User: How does this minibinder sit on its target, the broad specificity phosphatase PhoE from Nocardiopsis?

Target: MSEQPVVQPLEAPLIPRPDPNPTTLRAAVAQVAPSRLKEFDTSLLEASTKAQANQSIGPLWLFCRSWAQKVQVQRYPDVARRLDEMVARVEQGHSESIEALTEVSRILAWADAELDK

Starting design: NEIEVLEDGDIIVIRLPSGRIVVVAIANVDKDFPPVPLDSDPDVRRAVERMLAKKGKSLSDFDVKLVFERGDRAVYALQPKNQ

The predicted pose of the binder on its target:
Amino acid sequence: MSEQPVVQPLEAPLIPRPDPNPTTLRAAVAQVAPSRLKEFDTSLLEASTKAQANQSIGPLWLFCRSWAQKVQVQRYPDVARRLDEMVARVEQGHSESIEALTEVSRILAWADAELDK
Amino acid sequence: NEIEVLEDGDIIVIRLPSGRIVVVAIANVDKDFPPVPLDSDPDVRRAVERMLAKKGKSLSDFDVKLVFERGDRAVYALQPKNQ
């Protein structure tokens, strides 16, 4: 049975999908989620530190994949709003919030799958 | 020096003294989330192990998946290895 993602953005994206490199991703974050630039910069420093410690660019590749996924969500305001709502429900810690966790996972899986298109 | 723990059924929310929030829930999630170690903070592990012990389970019964991470917040799913 083929799966159709429940996540279907209702609006056009705010920006085109950026190439998954730190410079282009940072510009995208500045446009669609400027409040997260500090988080982006901290995460980049952490990934760079791990890359140096591991003598591998693998941590930087993972950083870019992760932030490309985040930008994919943030490019669509309705999807971003839904994700934030579901995360807030999960953080309340009520047993009925498991459905919100499932929705969070579906939104992020959708974003990740879109990066492969 | 004090952690705050909210636990209800299959979900536990742990607020660390640093202000960091870790959510751990028993749930099935998409295969695109590769297994990872649970959070390195021993207070998180201890709280999760206590929750699981109430259910007759241990961490070894689950694959741990990092579902969401933003700043000082993390959400993990404990996906049962066997149905």
């Amino acid at each position: 049975m083929s799966e159709q993602p429940v996540v279907q953005p209702l609006e056009a994206p705010l920006i085109p999908r950026p190439d998954p490199n730190p410079t282009t991703l940072r510009a995208a974050v500045a446009q669609v989620a400027p409040s997260r630039l500090k988080e982006f910069d901290t995460s980049l420093l952490e990934a760079s530190t791990k890359a140096q410690a591991n003598q591998s660019i693998g941590p930087l590749w993972l950083f870019c994949r992760s932030w490309a996924q985040k930008v994919q969500v943030q490019r669509y305001p309705d999807v971003a709003r839904r994700l934030d709502e579901m995360v807030a429900r999960v953080e309340q810690g009520h047993s009925e919030s498991i459905e919100a966790l499932t929705e969070v996972s579906r939104i992020l899986a959708w974003a990740d799958a879109e990066l492969d298109k | 020096n004090e952690i705050e723990v909210l636990e209800d059924g299959d979900i536990i929310v742990i607020r660390l003294p640093s202000g960091r929030i870790v959510v751990v829930a028993i749930a099935n999630v998409d295969k695109d989330f590769p297994p990872v170690p649970l959070d390195s903070d021993p207070d998180v592990r201890r709280a999760v192990e206590r929750m699981l012990a109430k259910k007759g389970k241990s961490l070894s019964d689950f694959d741990v998946k990092l579902v969401f991470e933003r700043g000082d917040r993390a959400v993990y799913a404990l996906q049962p290895k066997n149905q």

Reply: Every structure and binding outcome here comes from computational prediction, not measurement. The binder lays its strands across two target helices and the loop between them. Binder V23, F68 and V75 cover the helix bearing target V87, V90 and E91, while binder V29, F33 and V67 gather around target S105 on the other. Binder D8 and I11 lie by the connecting loop, and binder R70 and R73 form salt bridges with target D84 and E91, respectively.

User: What does I11→W do in the binder's second strand?

Reply: Computed binding goes down sharply. I11 rests against target V90, G93 and H94, whereas the tryptophan candidate has no reliable placement. Its double ring is probably too bulky for this spot beside the loop.

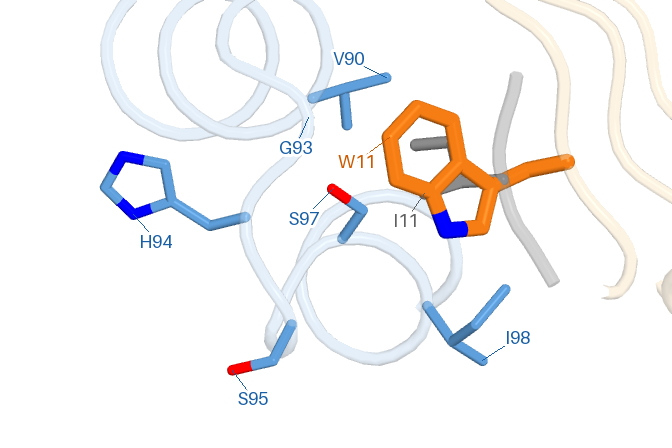
Binder I11→W is shown with the old side chain gray, the new one orange, and target residues including V90, G93 and H94 blue. In every panel, a dashed line is a polar contact in that particular model; the text follows the consensus of the predictions, so the two can differ.

User: And F68→G, in the fourth strand?

Reply: This sends computed binding far down. The F68 ring lies against target V87, and glycine has no side chain to put there. No dependable pose emerges, plausibly because the mutation both removes nonpolar contact and loosens the strand.

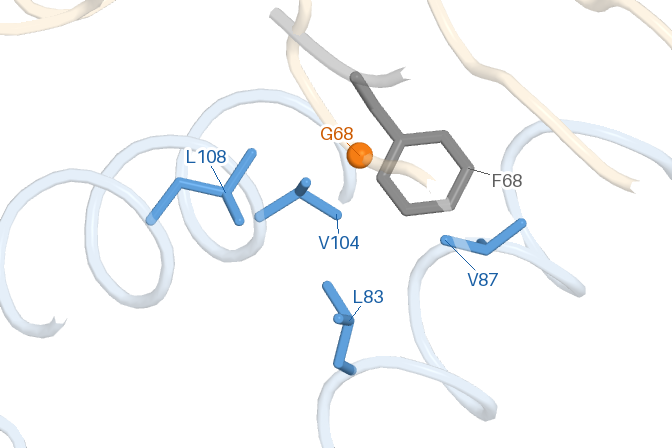
Binder F68→G appears with target L83, V87, V104 and L108.

User: What about L6→V in the first strand together with A27→L in a loop?

Reply: Computed binding goes down a long way. Originally, binder L6 only grazes target Q92, and binder A27 grazes target I98 and L101. The candidate cannot be placed with confidence, so the contacts do not explain the loss, and neither mutation can be singled out.

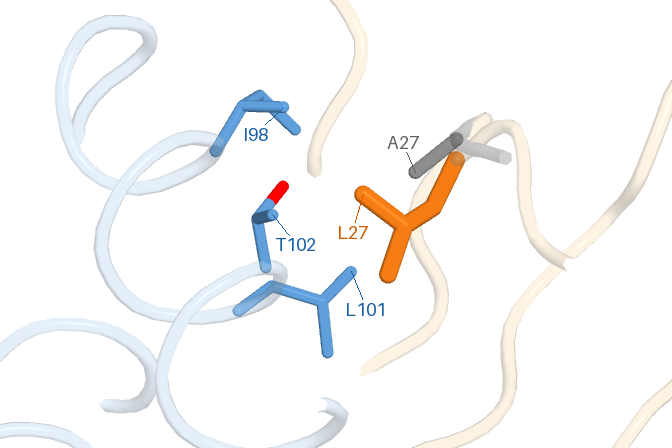
Binder A27→L is laid onto the earlier design's pose beside target I98, L101 and T102.

User: How does the loop mutation F33→Y fare?

Reply: It takes computed binding steeply down, and the start remains the running best. F33 leans on target S105, but with tyrosine the binder's position becomes uncertain. The added hydroxyl may lack room or a hydrogen-bond partner.

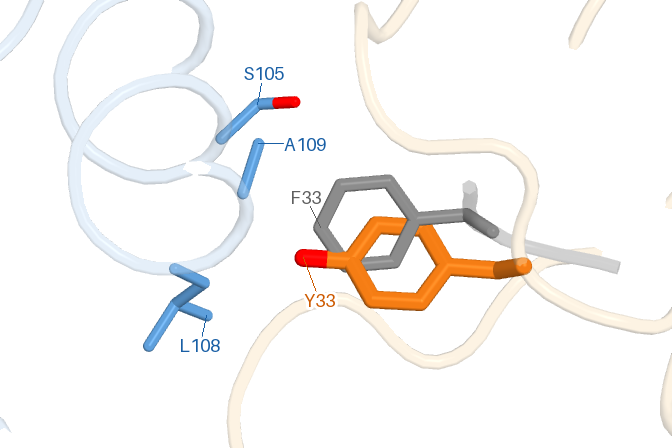
Binder F33→Y is drawn with target S105, L108 and A109.

User: What happens with V75→I in the fifth strand?

Reply: Computed binding goes up a great deal, making this candidate the running best. Valine contacts target V90, and isoleucine reaches V87 too. Binder I11 also trades target H94 for S97 and I98. The extra carbon seems to fill nonpolar space while keeping the branched shape that suits a strand.

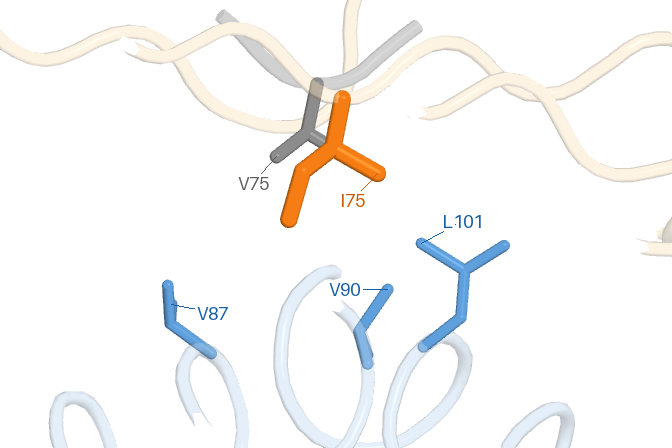
Binder V75→I is shown among target V87, V90 and L101.

User: With I75 in place, what does F68→W do?

Reply: Computed binding goes up, and W68 joins the running best. By now F68 touches target V87, V104 and L108, and tryptophan meets the same residues, perhaps covering them more fully with its broader ring. Elsewhere, binder I11 returns to target H94 from S97, binder R70 loses its bridge to target D84, and binder R73 packs less closely against target E91.

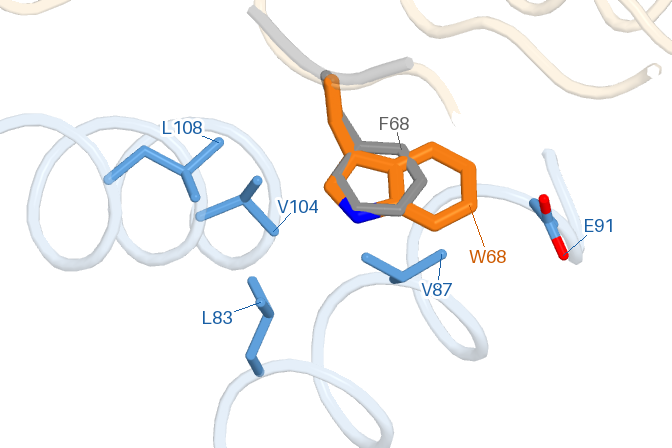
Binder F68→W appears with target residues including V87, V104 and L108.

User: And V13→I, in the second strand?

Reply: Computed binding goes down heavily. V13 skims target V90, E91 and G93, while isoleucine presses on E91. Binder I11, W68 and I75 gain contacts, but binder D8 loses its packing against target H94 and S95 and its hydrogen bond to the S95 backbone. The added bulk may lever D8 away.

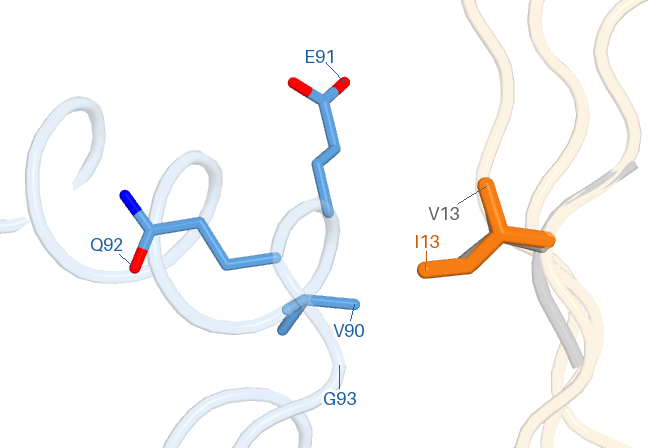
Binder V13→I is drawn beside target V90, E91, Q92 and G93.

User: What comes of I75→T?

Reply: With threonine, computed binding goes down. In the running best, I75 sits against target V90, whereas threonine only brushes V90 and L101. A smaller side chain carrying a hydroxyl is probably a poor match for this oily surface.

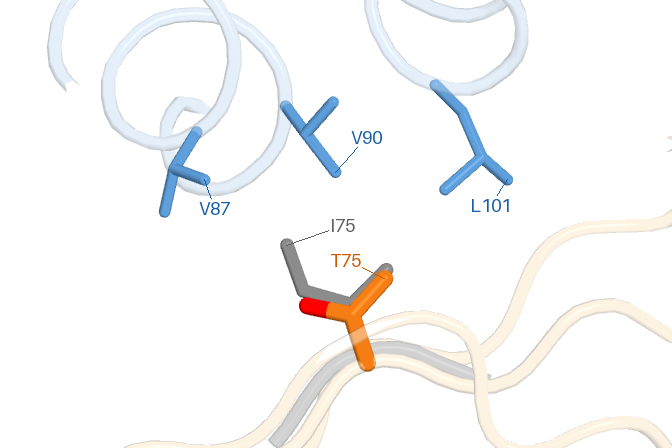
Binder I75→T is shown with target V87, V90 and L101.

User: How about L6→K in the first strand plus D30→P in a loop?

Reply: Together they bring computed binding up, and both enter the running best. L6 hardly reaches target Q92 and G93, but lysine hydrogen-bonds to the Q92 backbone and to H94. Proline keeps the aspartate's contact with target A109, adds S105, and may stiffen the binder loop. Binder R70 gains a bridge to target E39, and binder I75 picks up target V87 and L101 as binder V67 lets go of L101. Either mutation, or both, could be responsible.

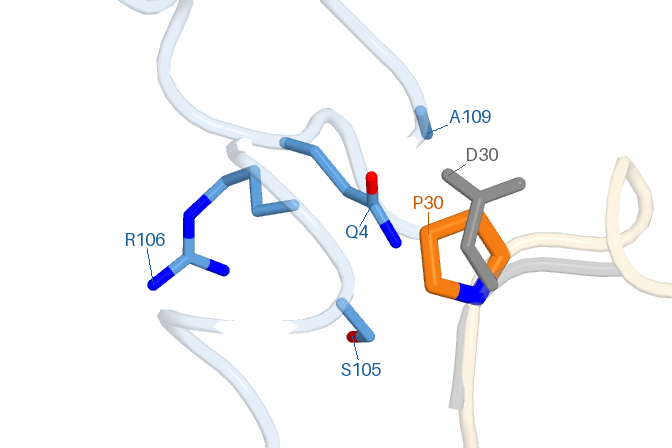
Binder D30→P appears with target Q4, S105, R106 and A109.

User: What if V13→I is now paired with R70→A in the fourth strand?

Reply: Computed binding goes far down. I13 again presses on target E91, while alanine gives up the arginine's bridge to target E39 and its packing against the like-charged R36. Binder K6 and D8 lose their hydrogen bonds to target H94 and the S95 backbone, respectively. This resembles V13→I alone, so the effect of R70→A remains unclear.

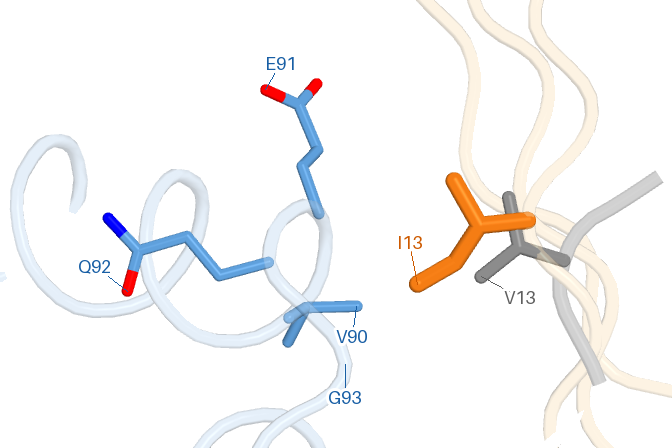
Binder V13→I from this pair is shown near target V90, E91, Q92 and G93.

User: What about going back with I75→V?

Reply: That moves computed binding down. Valine keeps target V90 and L101 but falls short of V87, which supports the idea that isoleucine's extra reach matters.

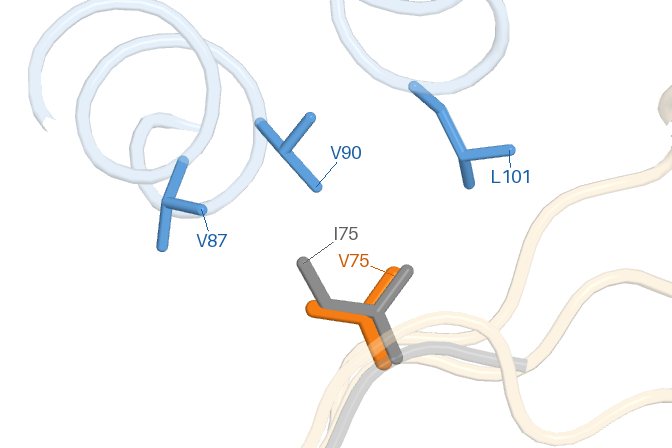
Binder I75→V is drawn among target V87, V90 and L101.

User: And W68→M?

Reply: Computed binding goes down, so W68 stays. Methionine holds on to target V87 and L108 but misses V104, and binder R70 switches its bridge from target E39 to D84. A slim, flexible chain probably spans the two helices less well than a broad ring.

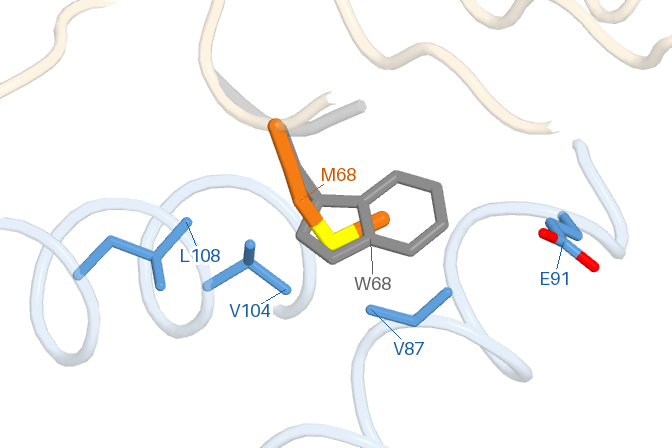
Binder W68→M appears with target V87, E91, V104 and L108.

User: What does the loop mutation D32→N do?

Reply: Computed binding holds about level, and the mutation is not kept. D32 just grazes target A109. Asparagine packs against it and hydrogen-bonds to its backbone and to target D112. Those bonds bring no clear benefit, possibly because they only replace bonds to water.

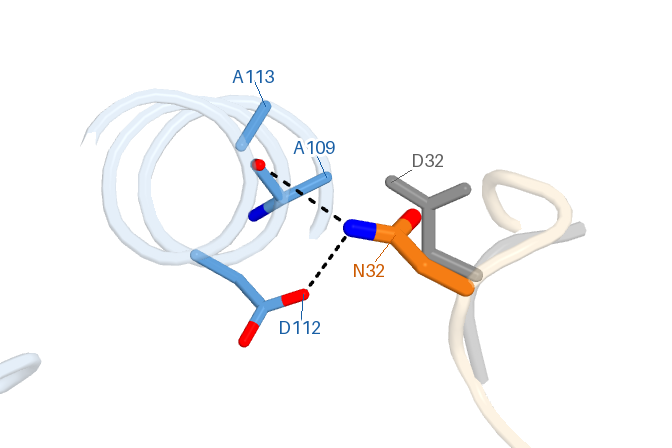
Binder D32→N is shown beside target A109, D112 and A113.

User: How do V29→H in a loop and R73→Y in the fifth strand fare together?

Reply: They drive computed binding sharply down. In the running best, binder V29 rests on target S105 and binder R73 pairs with target E91, but this candidate has no trustworthy pose. Tyrosine cannot form that salt bridge and histidine may crowd the helix, though their effects cannot be separated.

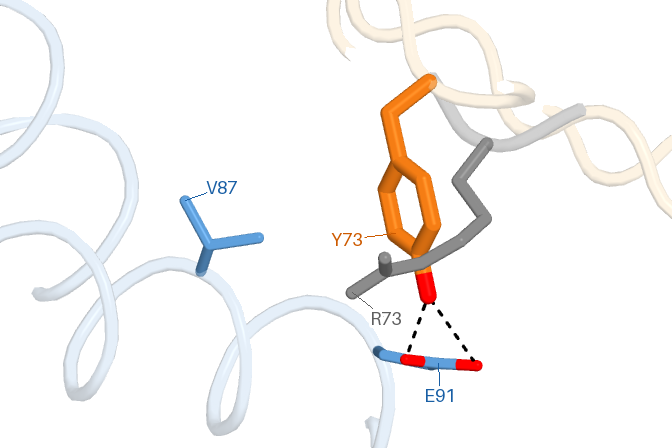
Binder R73→Y is drawn with target V87 and E91.

User: What about D8→Y in the first strand with I75→L?

Reply: Computed binding goes down by a wide margin. Binder D8 hydrogen-bonds to the target S95 backbone despite the like charge of E96 nearby, and binder I75 covers target V87, V90 and L101. With both replaced, the placement is uncertain. Tyrosine may be too large, or leucine's different branching may fit poorly.

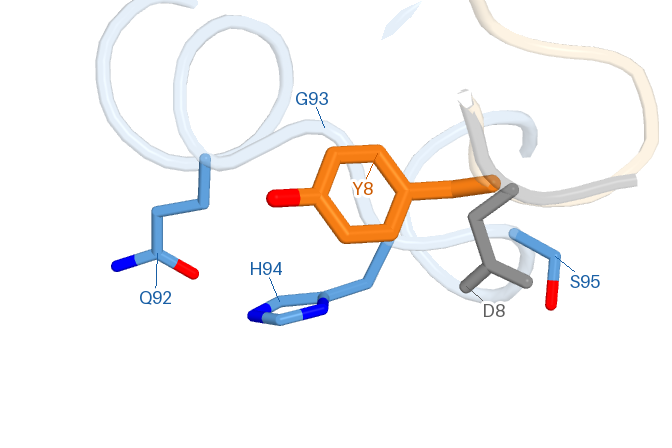
Binder D8→Y is laid onto the earlier design's pose near target Q92, G93, H94 and S95.

User: And V23→I in the third strand with R73→K?

Reply: Computed binding is essentially unchanged, so the running best stands. Isoleucine touches target V90 and E91 as valine does, and lysine keeps the bridge to E91 while also packing against it. Binder A25 gains target I98, and binder I75 loses target V87. Both mutations preserve the local chemistry, which may explain the even result.

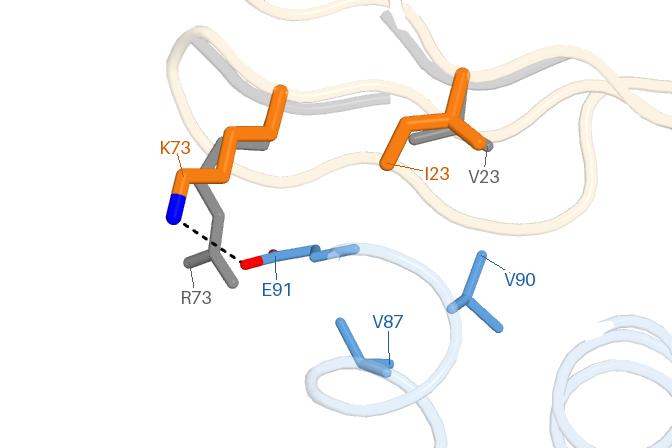
Binder V23→I and R73→K appear with target V87, V90 and E91.

User: Which candidate is best overall?

Reply: It is the one carrying L6→K, D30→P, F68→W and V75→I. Its computed binding is far above the start's, and its interface is predicted with confidence.

Final design: NEIEVKEDGDIIVIRLPSGRIVVVAIANVPKDFPPVPLDSDPDVRRAVERMLAKKGKSLSDFDVKLVWERGDRAIYALQPKNQ

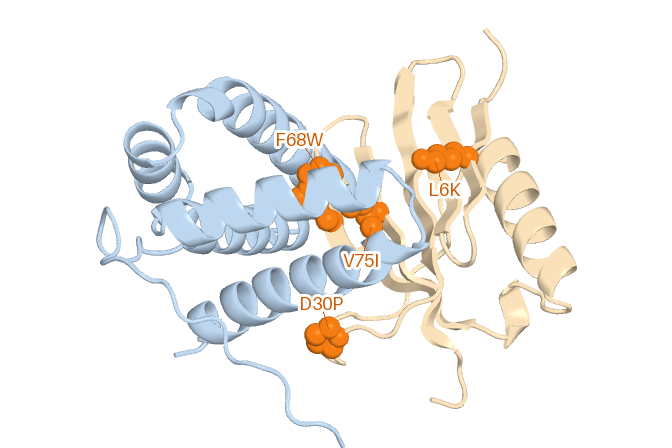
The whole final complex shows the target in pale blue and the binder in pale orange, with side chains that differ from the start as orange spheres.

User: So what does this target want from a binder?

Reply: The predictions favor well-fitted nonpolar cover over target V87, V90, L101, V104 and L108. At binder position 75, isoleucine does better than valine or threonine. At 68, tryptophan does better than phenylalanine or methionine, and glycine is very costly.

Around the target loop, they favor hydrogen bonds from binder K6 and D8, with I11 and V13 kept at their present size. Near target S105 and A109, they favor binder P30 and F33, although K6 and P30 are supported only as a pair. A positive charge at binder 73 appears to suit target E91, with lysine tolerated alongside V23→I.

The predictions argue against extra bulk as in I11→W and V13→I, and against a hydroxyl as in F33→Y and I75→T. Added hydrogen bonds at the rim, as with D32→N, need not raise computed binding.